Client: The target is a GrpB family protein: MKDEPAFNLVDTQDASLRAERLFNEVRLLVAAAVPIADIRHIGATAVPGCLTKGDLDIVVRVLADKFEQADQALSLLFPRNFGSIRTSTFSAFEDSAKAPHLGVQLVAIDGPHDFFHQFAEALKMSPELLQAYNELKMEFAGRDKTTYRRAKDAFIEKALAGYCRRK

The starting design is a 79-residue minibinder: SAAEIAALLSLLPNVLRQIADLLRNGPKVSPRSDDRQPPGMRIPDDPEGERQRERAARAEIRRLARDAPRLVRLIAALA

Predicted starting complex, target first:
Amino acid sequence: MKDEPAFNLVDTQDASLRAERLFNEVRLLVAAAVPIADIRHIGATAVPGCLTKGDLDIVVRVLADKFEQADQALSLLFPRNFGSIRTSTFSAFEDSAKAPHLGVQLVAIDGPHDFFHQFAEALKMSPELLQAYNELKMEFAGRDKTTYRRAKDAFIEKALAGYCRRK
Amino acid sequence: SAAEIAALLSLLPNVLRQIADLLRNGPKVSPRSDDRQPPGMRIPDDPEGERQRERAARAEIRRLARDAPRLVRLIAALA
Repeated sequence: MKDEPAFNLVDTQDASLRAERLFNEVRLLVAAAVPIADIRHIGATAVPGCLTKGDLDIVVRVLADKFEQADQALSLLFPRNFGSIRTSTFSAFEDSAKAPHLGVQLVAIDGPHDFFHQFAEALKMSPELLQAYNELKMEFAGRDKTTYRRAKDAFIEKALAGYCRRK
Repeated sequence: SAAEIAALLSLLPNVLRQIADLLRNGPKVSPRSDDRQPPGMRIPDDPEGERQRERAARAEIRRLARDAPRLVRLIAALA
């Protein structure tokens, strides 16, 4: 049963090194296209010790009145993620031609979705939270994606509530 | 400048590739989106979600097609 499960965990050190190398390239490309953006490496490969599929995820944070301009600029660089709703304060892009696989989230600063950097920071600040997140990933490895997504969404919402209390 | 021309040259192939992919294959949904989307921002995998993705893809094709000639003109102006 050495299958290719839908959710395989990889060596976190190697995954983080590959993601960091790509991030350095992509950050420069995004900064040239959206000079005023706050560009951050997020997701599991940004957090030491976090179990990951190896994807690079980044968030591009811009002022609300610059959101549409940034969205148009990013759409010339990366394919849109058509599995995601797009709003006036949130857009998603992805590029399967990158190695590792690239995800890009565009958010309006202080908007309803301006939390990706907060979640990443919460995981970095709390070994207990990180351990719980890794345990959730291991519990749901090889299980139904919909069930995993619901559990992950609930975990993220709870973690963000705790992070915001500390601020 | 050479740096500006290089940047524009990378954008044009990306734009053309995206148009071609959308025309041939339509909107694709990556299974690798587990860590990427905020809660509640996923488009359902049902007939209405499919129509929503198709509308978004057609709009994106039109927008990209509008930008491609502009990129060609910008490259020509910098040369």

How does it sit?

Consultant: Every structure and outcome here is a computed prediction, with no experiment behind it. The binder's first and third helices cover target Leu76 and Phe82. Its second helix offers arginines to target Asp55 and Asp57, and the following loop runs along target Gly83 to Ile85. In each step, the edited residues are the binder's and the partners they touch are the target's.

Client: Step 1 makes N14H, R53L and R63E. What happens?

Consultant: Asn14 grazes Leu76 and Leu77, Arg53 rests on Phe82, and Arg63 hydrogen-bonds to Ser75 near the like-charged Arg80. The modelled interaction gets weaker. Leu53 still meets Phe82, and Glu63 forms salt bridges with Arg80 and Arg86 but approaches Asp71. That repulsion, and binder Leu11 losing Leu76, may offset the gains.

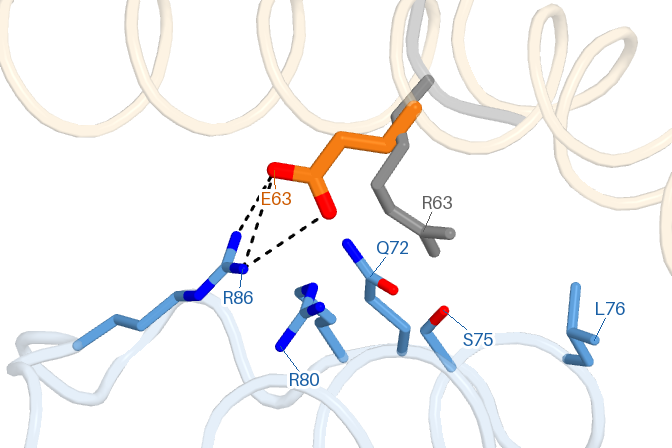
R63E near target Ser75, Arg80 and Arg86, with the old side chain gray, the new orange and target residues blue. Dashes in these pictures mark polar contacts in a single prediction; only those that persist from model to model count as bonds in the text.

Client: And Q18A with M41H in step 2?

Consultant: Gln18 hydrogen-bonds to the Ser75 backbone and touches Pro79, while Met41 lies against Ile85, Phe90 and His113. The calculation strongly disfavors the pair. No reliable pose emerges, so contacts cannot say which edit matters.

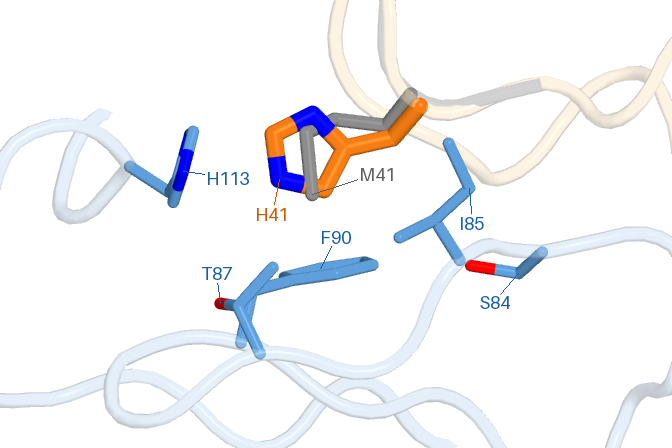
M41H among target Ile85, Phe90 and His113.

Client: What about step 3, R53N and R63Q?

Consultant: These replace the arginines touching Phe82 and Ser75, and the modelled interaction gets much weaker. Asn53 only skims Phe82, Gln63 has no steady partner, and binder Leu11 loses Leu76. Asparagine may be too short and polar to cover the ring.

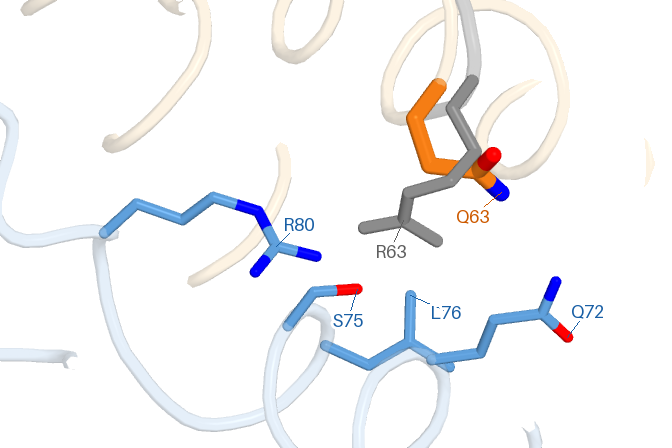
R63Q beside target Ser75 and Arg80.

Client: Step 4 combines R36V and A57P.

Consultant: Arg36 forms salt bridges with Asp55 and Asp57 and hydrogen-bonds to His101; Ala57 touches Phe82. This is heavily disfavored by the calculation, leaving no dependable pose. Proline could disrupt the third helix, though its effect cannot be separated from losing the arginine.

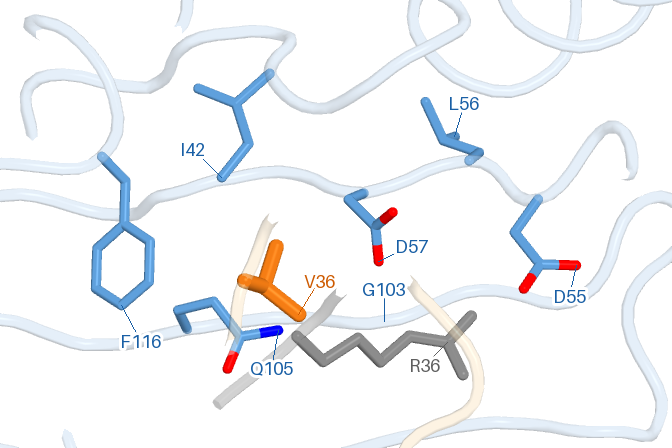
R36V near target Asp55, Asp57 and Gly103.

Client: How do R36K and L64F fare in step 5?

Consultant: Arg36 has that same network, and Leu64 brushes Ser75 and Leu76. The predicted interaction weakens. Lys36 keeps both salt bridges but loses His101 and Gly103, Phe64 stays peripheral, and binder Asp67 loses Leu76. Either edit could be responsible.

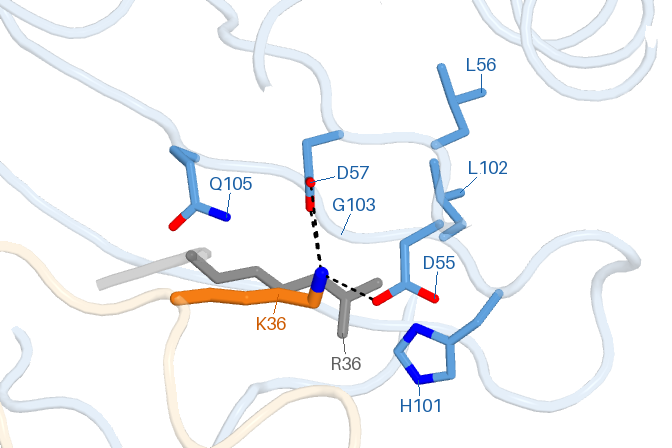
R36K with target Asp55, Asp57 and His101.

Client: Step 6 brings R17N, S30A and R53F.

Consultant: Arg17 lightly touches Pro79 and Asp95, Ser30 grazes Glu94 and His101, and Arg53 lies on Phe82. The modelled interaction is far weaker. Without a trustworthy pose, the contacts offer no explanation.

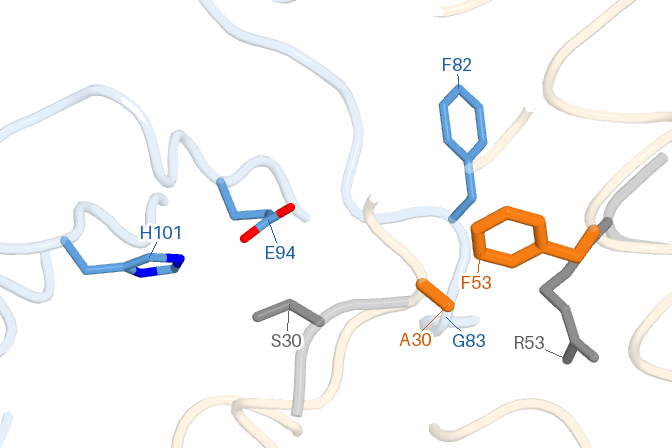
R53F and S30A with target Phe82, Glu94 and His101.

Client: What do R17Q and R42L do in step 7?

Consultant: Arg17 is marginal, while Arg42 pairs with Asp153 but lies against the positive Arg149. The calculation is indifferent, so the starting design remains the parent sequence. Gln17 has no steady partner and Leu42 makes only glancing contacts. Losing an attraction and a repulsion together may even out.

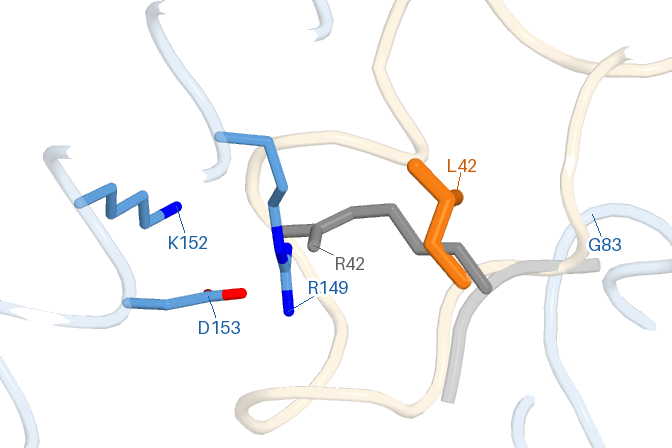
R42L near target Arg149 and Asp153.

Client: Step 8 pairs N14S with I43V.

Consultant: Asn14 hardly reaches Leu76 and Leu77; Ile43 lies along Gly83 to Ile85, sharing a backbone hydrogen bond with Gly83. The modelled interaction gets stronger, and this becomes the parent sequence. Val43 keeps those contacts, while Ser14 hydrogen-bonds to the backbones of Leu76 and Leu77. Its short hydroxyl side chain plausibly fits better there, although neither edit is tested alone.

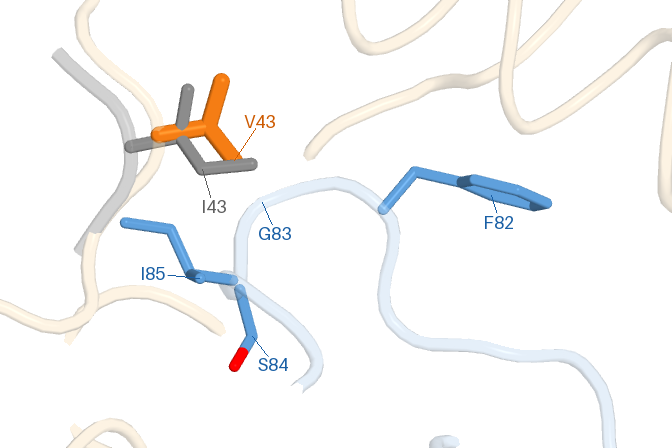
I43V along target Gly83, Ser84 and Ile85.

Client: And R17K, D35Y and M41S in step 9?

Consultant: Arg17 now has no steady partner, Asp35 skims Tyr148 and Lys152, and Met41 sits against Ile85, Phe90 and His113. The calculation disfavors the set. Tyr35 gains packing against Lys145 and Tyr148, but Ser41, while keeping Ile85, loses Phe90 and His113. Serine probably leaves that largely nonpolar space underfilled.

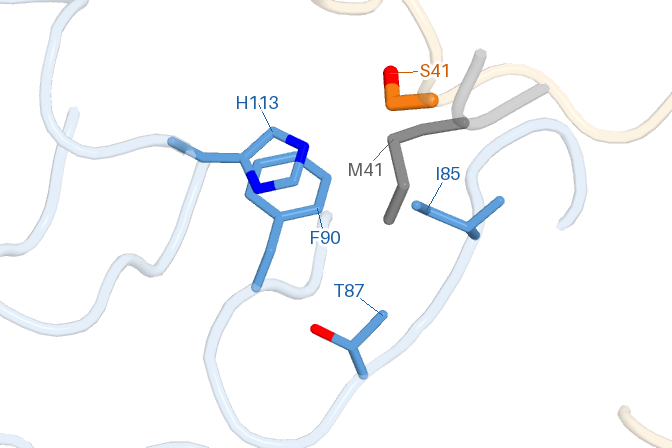
M41S facing target Ile85, Phe90 and His113.

Client: Step 10 tries K28R and D35E.

Consultant: Lys28 just reaches Glu94, and Asp35 is loosely beside Tyr148 and Lys152. The modelled interaction holds about level, and neither edit is kept. Arg28 brushes Phe82, and Glu35 forms a salt bridge with Lys53 that seems to add little.

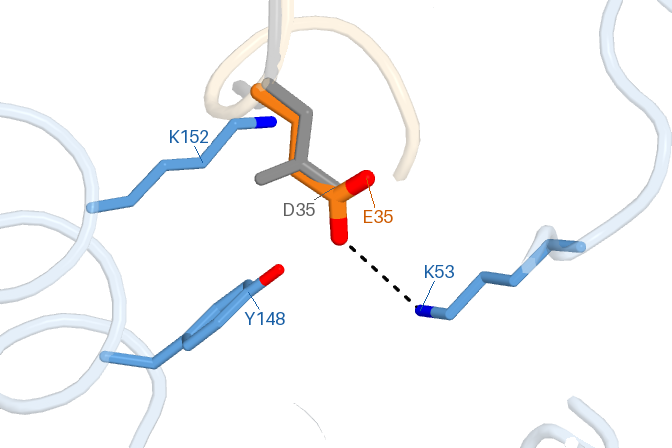
D35E near target Lys53, Tyr148 and Lys152.

Client: What comes of S10V, R42Q and R53Y in step 11?

Consultant: Ser10 grazes Leu29, Arg42 pairs with Asp153, and Arg53 covers Phe82. A much weaker modelled interaction results. Val10 settles against Leu29, Tyr53 meets Phe82 and Gly83, and Gln42 loses the salt bridge. Step 7 tolerates that loss, so suspicion falls on replacing Arg53, though the contacts don't show why.

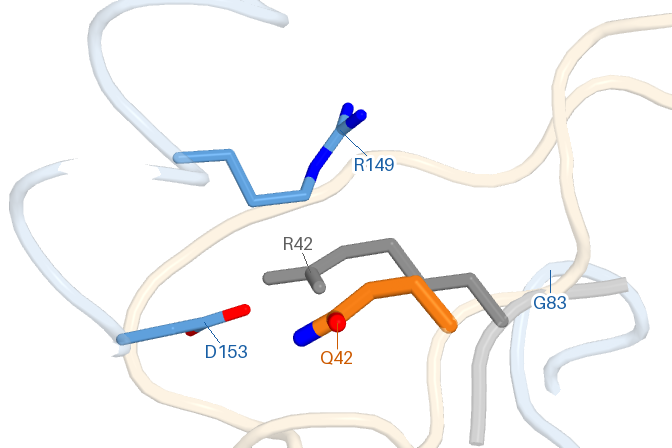
R42Q beside target Arg149 and Asp153.

Client: Step 12 makes S10P, K28R and D67A.

Consultant: Ser10 and Lys28 lightly touch Leu29 and Glu94 respectively, and Asp67 rests on Leu76. The calculation favors this combination, making it the parent sequence. Pro10 nestles against Leu29, Arg28 has no steady partner, and Ala67 only skims Leu76. Added nonpolar contact may help, as may removing a charge beside a leucine, but neither is isolated.

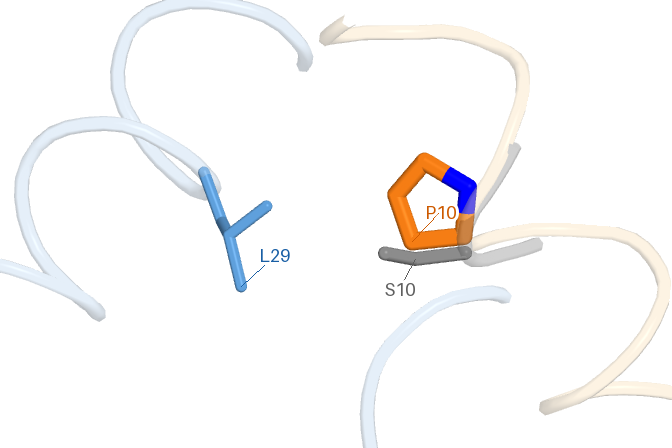
S10P next to target Leu29.

Client: How about R36T and Q37L in step 13?

Consultant: Arg36 now pairs with Asp55, Asp57 and Glu94 and hydrogen-bonds to His101; Gln37 touches Ser84. The predicted interaction is about unchanged, and the parent sequence stays. Thr36 gives up that network, while Leu37 adds Phe90. New hydrophobic packing may compensate, or the salt bridges may be worth less than they appear.

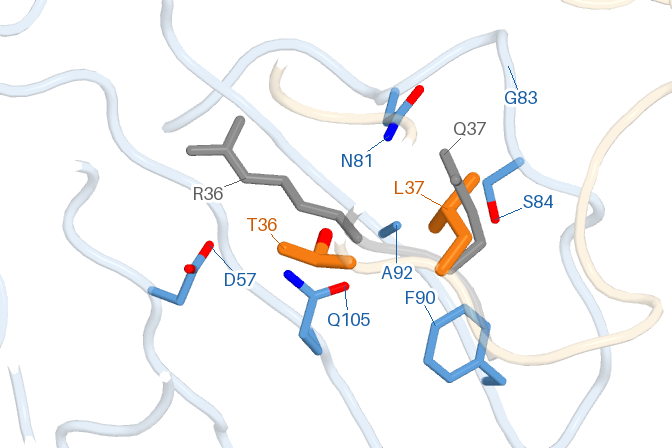
R36T and Q37L with target Asp57, Ser84 and Phe90.

Client: Step 14 has A7V, D35E and D46T.

Consultant: Ala7 brushes Ala32, and Asp46 has no steady partner. In this parent sequence, Asp35 pairs with Lys53 and its backbone hydrogen-bonds to Lys152. The calculation shows no clear preference, so nothing is kept. Glu35 retains Lys53, and the other two remain peripheral, which may explain the tie.

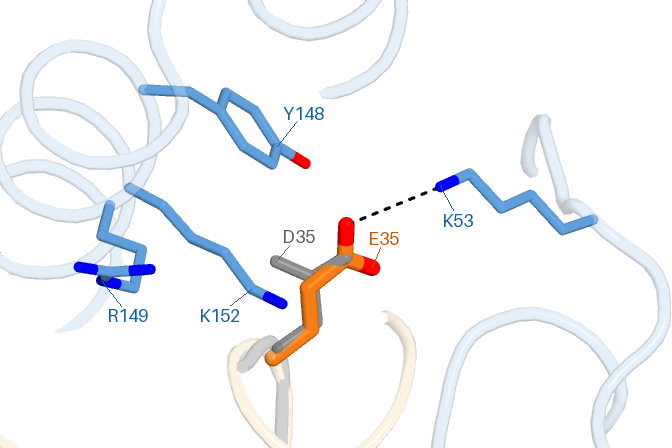
D35E with target Lys53, Arg149 and Lys152.

Client: And just A7V and D35E, in step 15?

Consultant: Ala7 again starts by Ala32, and Asp35 by Lys53 and Lys152. The modelled interaction scarcely moves, and the parent sequence stands. Val7 now rests on Ala32 and Glu35 pairs with Lys152, suggesting that either lysine can serve the acid.

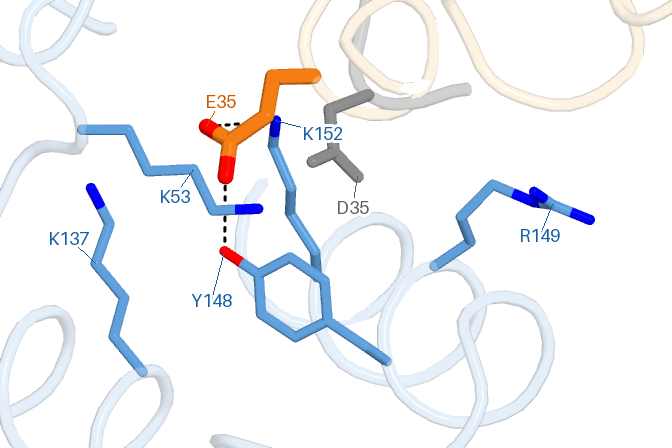
D35E among target Lys53, Tyr148 and Lys152.

Client: Step 16 combines A7V, D21S and R63S.

Consultant: Ala7 grazes Ala32, Asp21 lacks a steady partner, and Arg63 hydrogen-bonds to Ser75 near Arg80. The set is neither favored nor disfavored by the calculation, and is not kept. Val7 meets Ala32, Ser63 only brushes Gln72, and binder Ser14 loses its packing against Leu77. Relief of repulsion may balance the lost hydrogen bond.

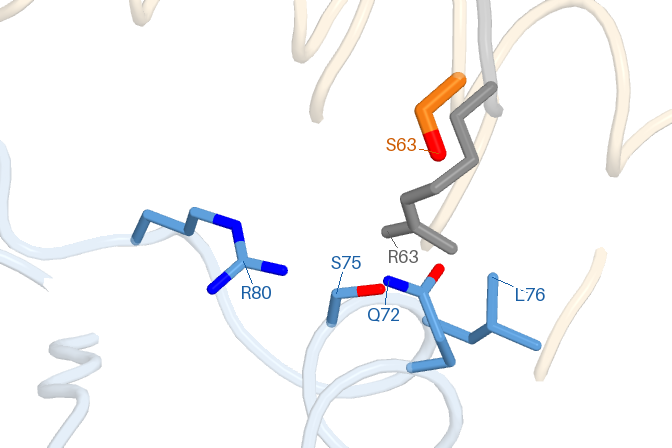
R63S near target Gln72, Ser75 and Arg80.

Client: Which design is best overall?

Consultant: The one from step 12, carrying S10P, N14S, K28R, I43V and D67A: SAAEIAALLPLLPSVLRQIADLLRNGPRVSPRSDDRQPPGMRVPDDPEGERQRERAARAEIRRLARAAPRLVRLIAALA

Its modelled interaction is far stronger than the starting design's, and its interface is confidently predicted.

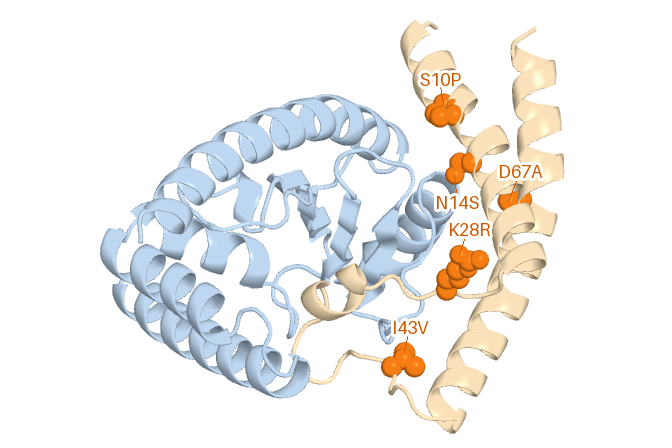
The final complex, with the target pale blue, the binder pale orange and side chains that differ from the start as orange spheres.

Client: So what does this target want from a binder?

Consultant: The predictions favor nonpolar cover for target Leu29, Leu76 and Leu77, from binder Pro10, Leu11 and Val15, with Ser14 and Gln18 hydrogen-bonding to the nearby target backbone. Target Phe82 is surrounded by binder Leu22, Pro27, Arg53, Ala56, Ala57 and Glu60, which also pairs with target Arg80. In the binder's loop, Pro38 and Met41 supply nonpolar bulk against target Phe90 and His113, while the backbones of Met41 and Val43 bond to target Ile85 and Gly83.

Binder Arg32 and Arg36 complement the acidic patch around target Asp55, though Thr36 is tolerated alongside Leu37. Binder position 35 accepts either acid, and extra salt bridges do not reliably help. The predictions argue against replacing binder Met41 or Arg53, or putting proline at 57: every such design fares worse, although each also carries other edits.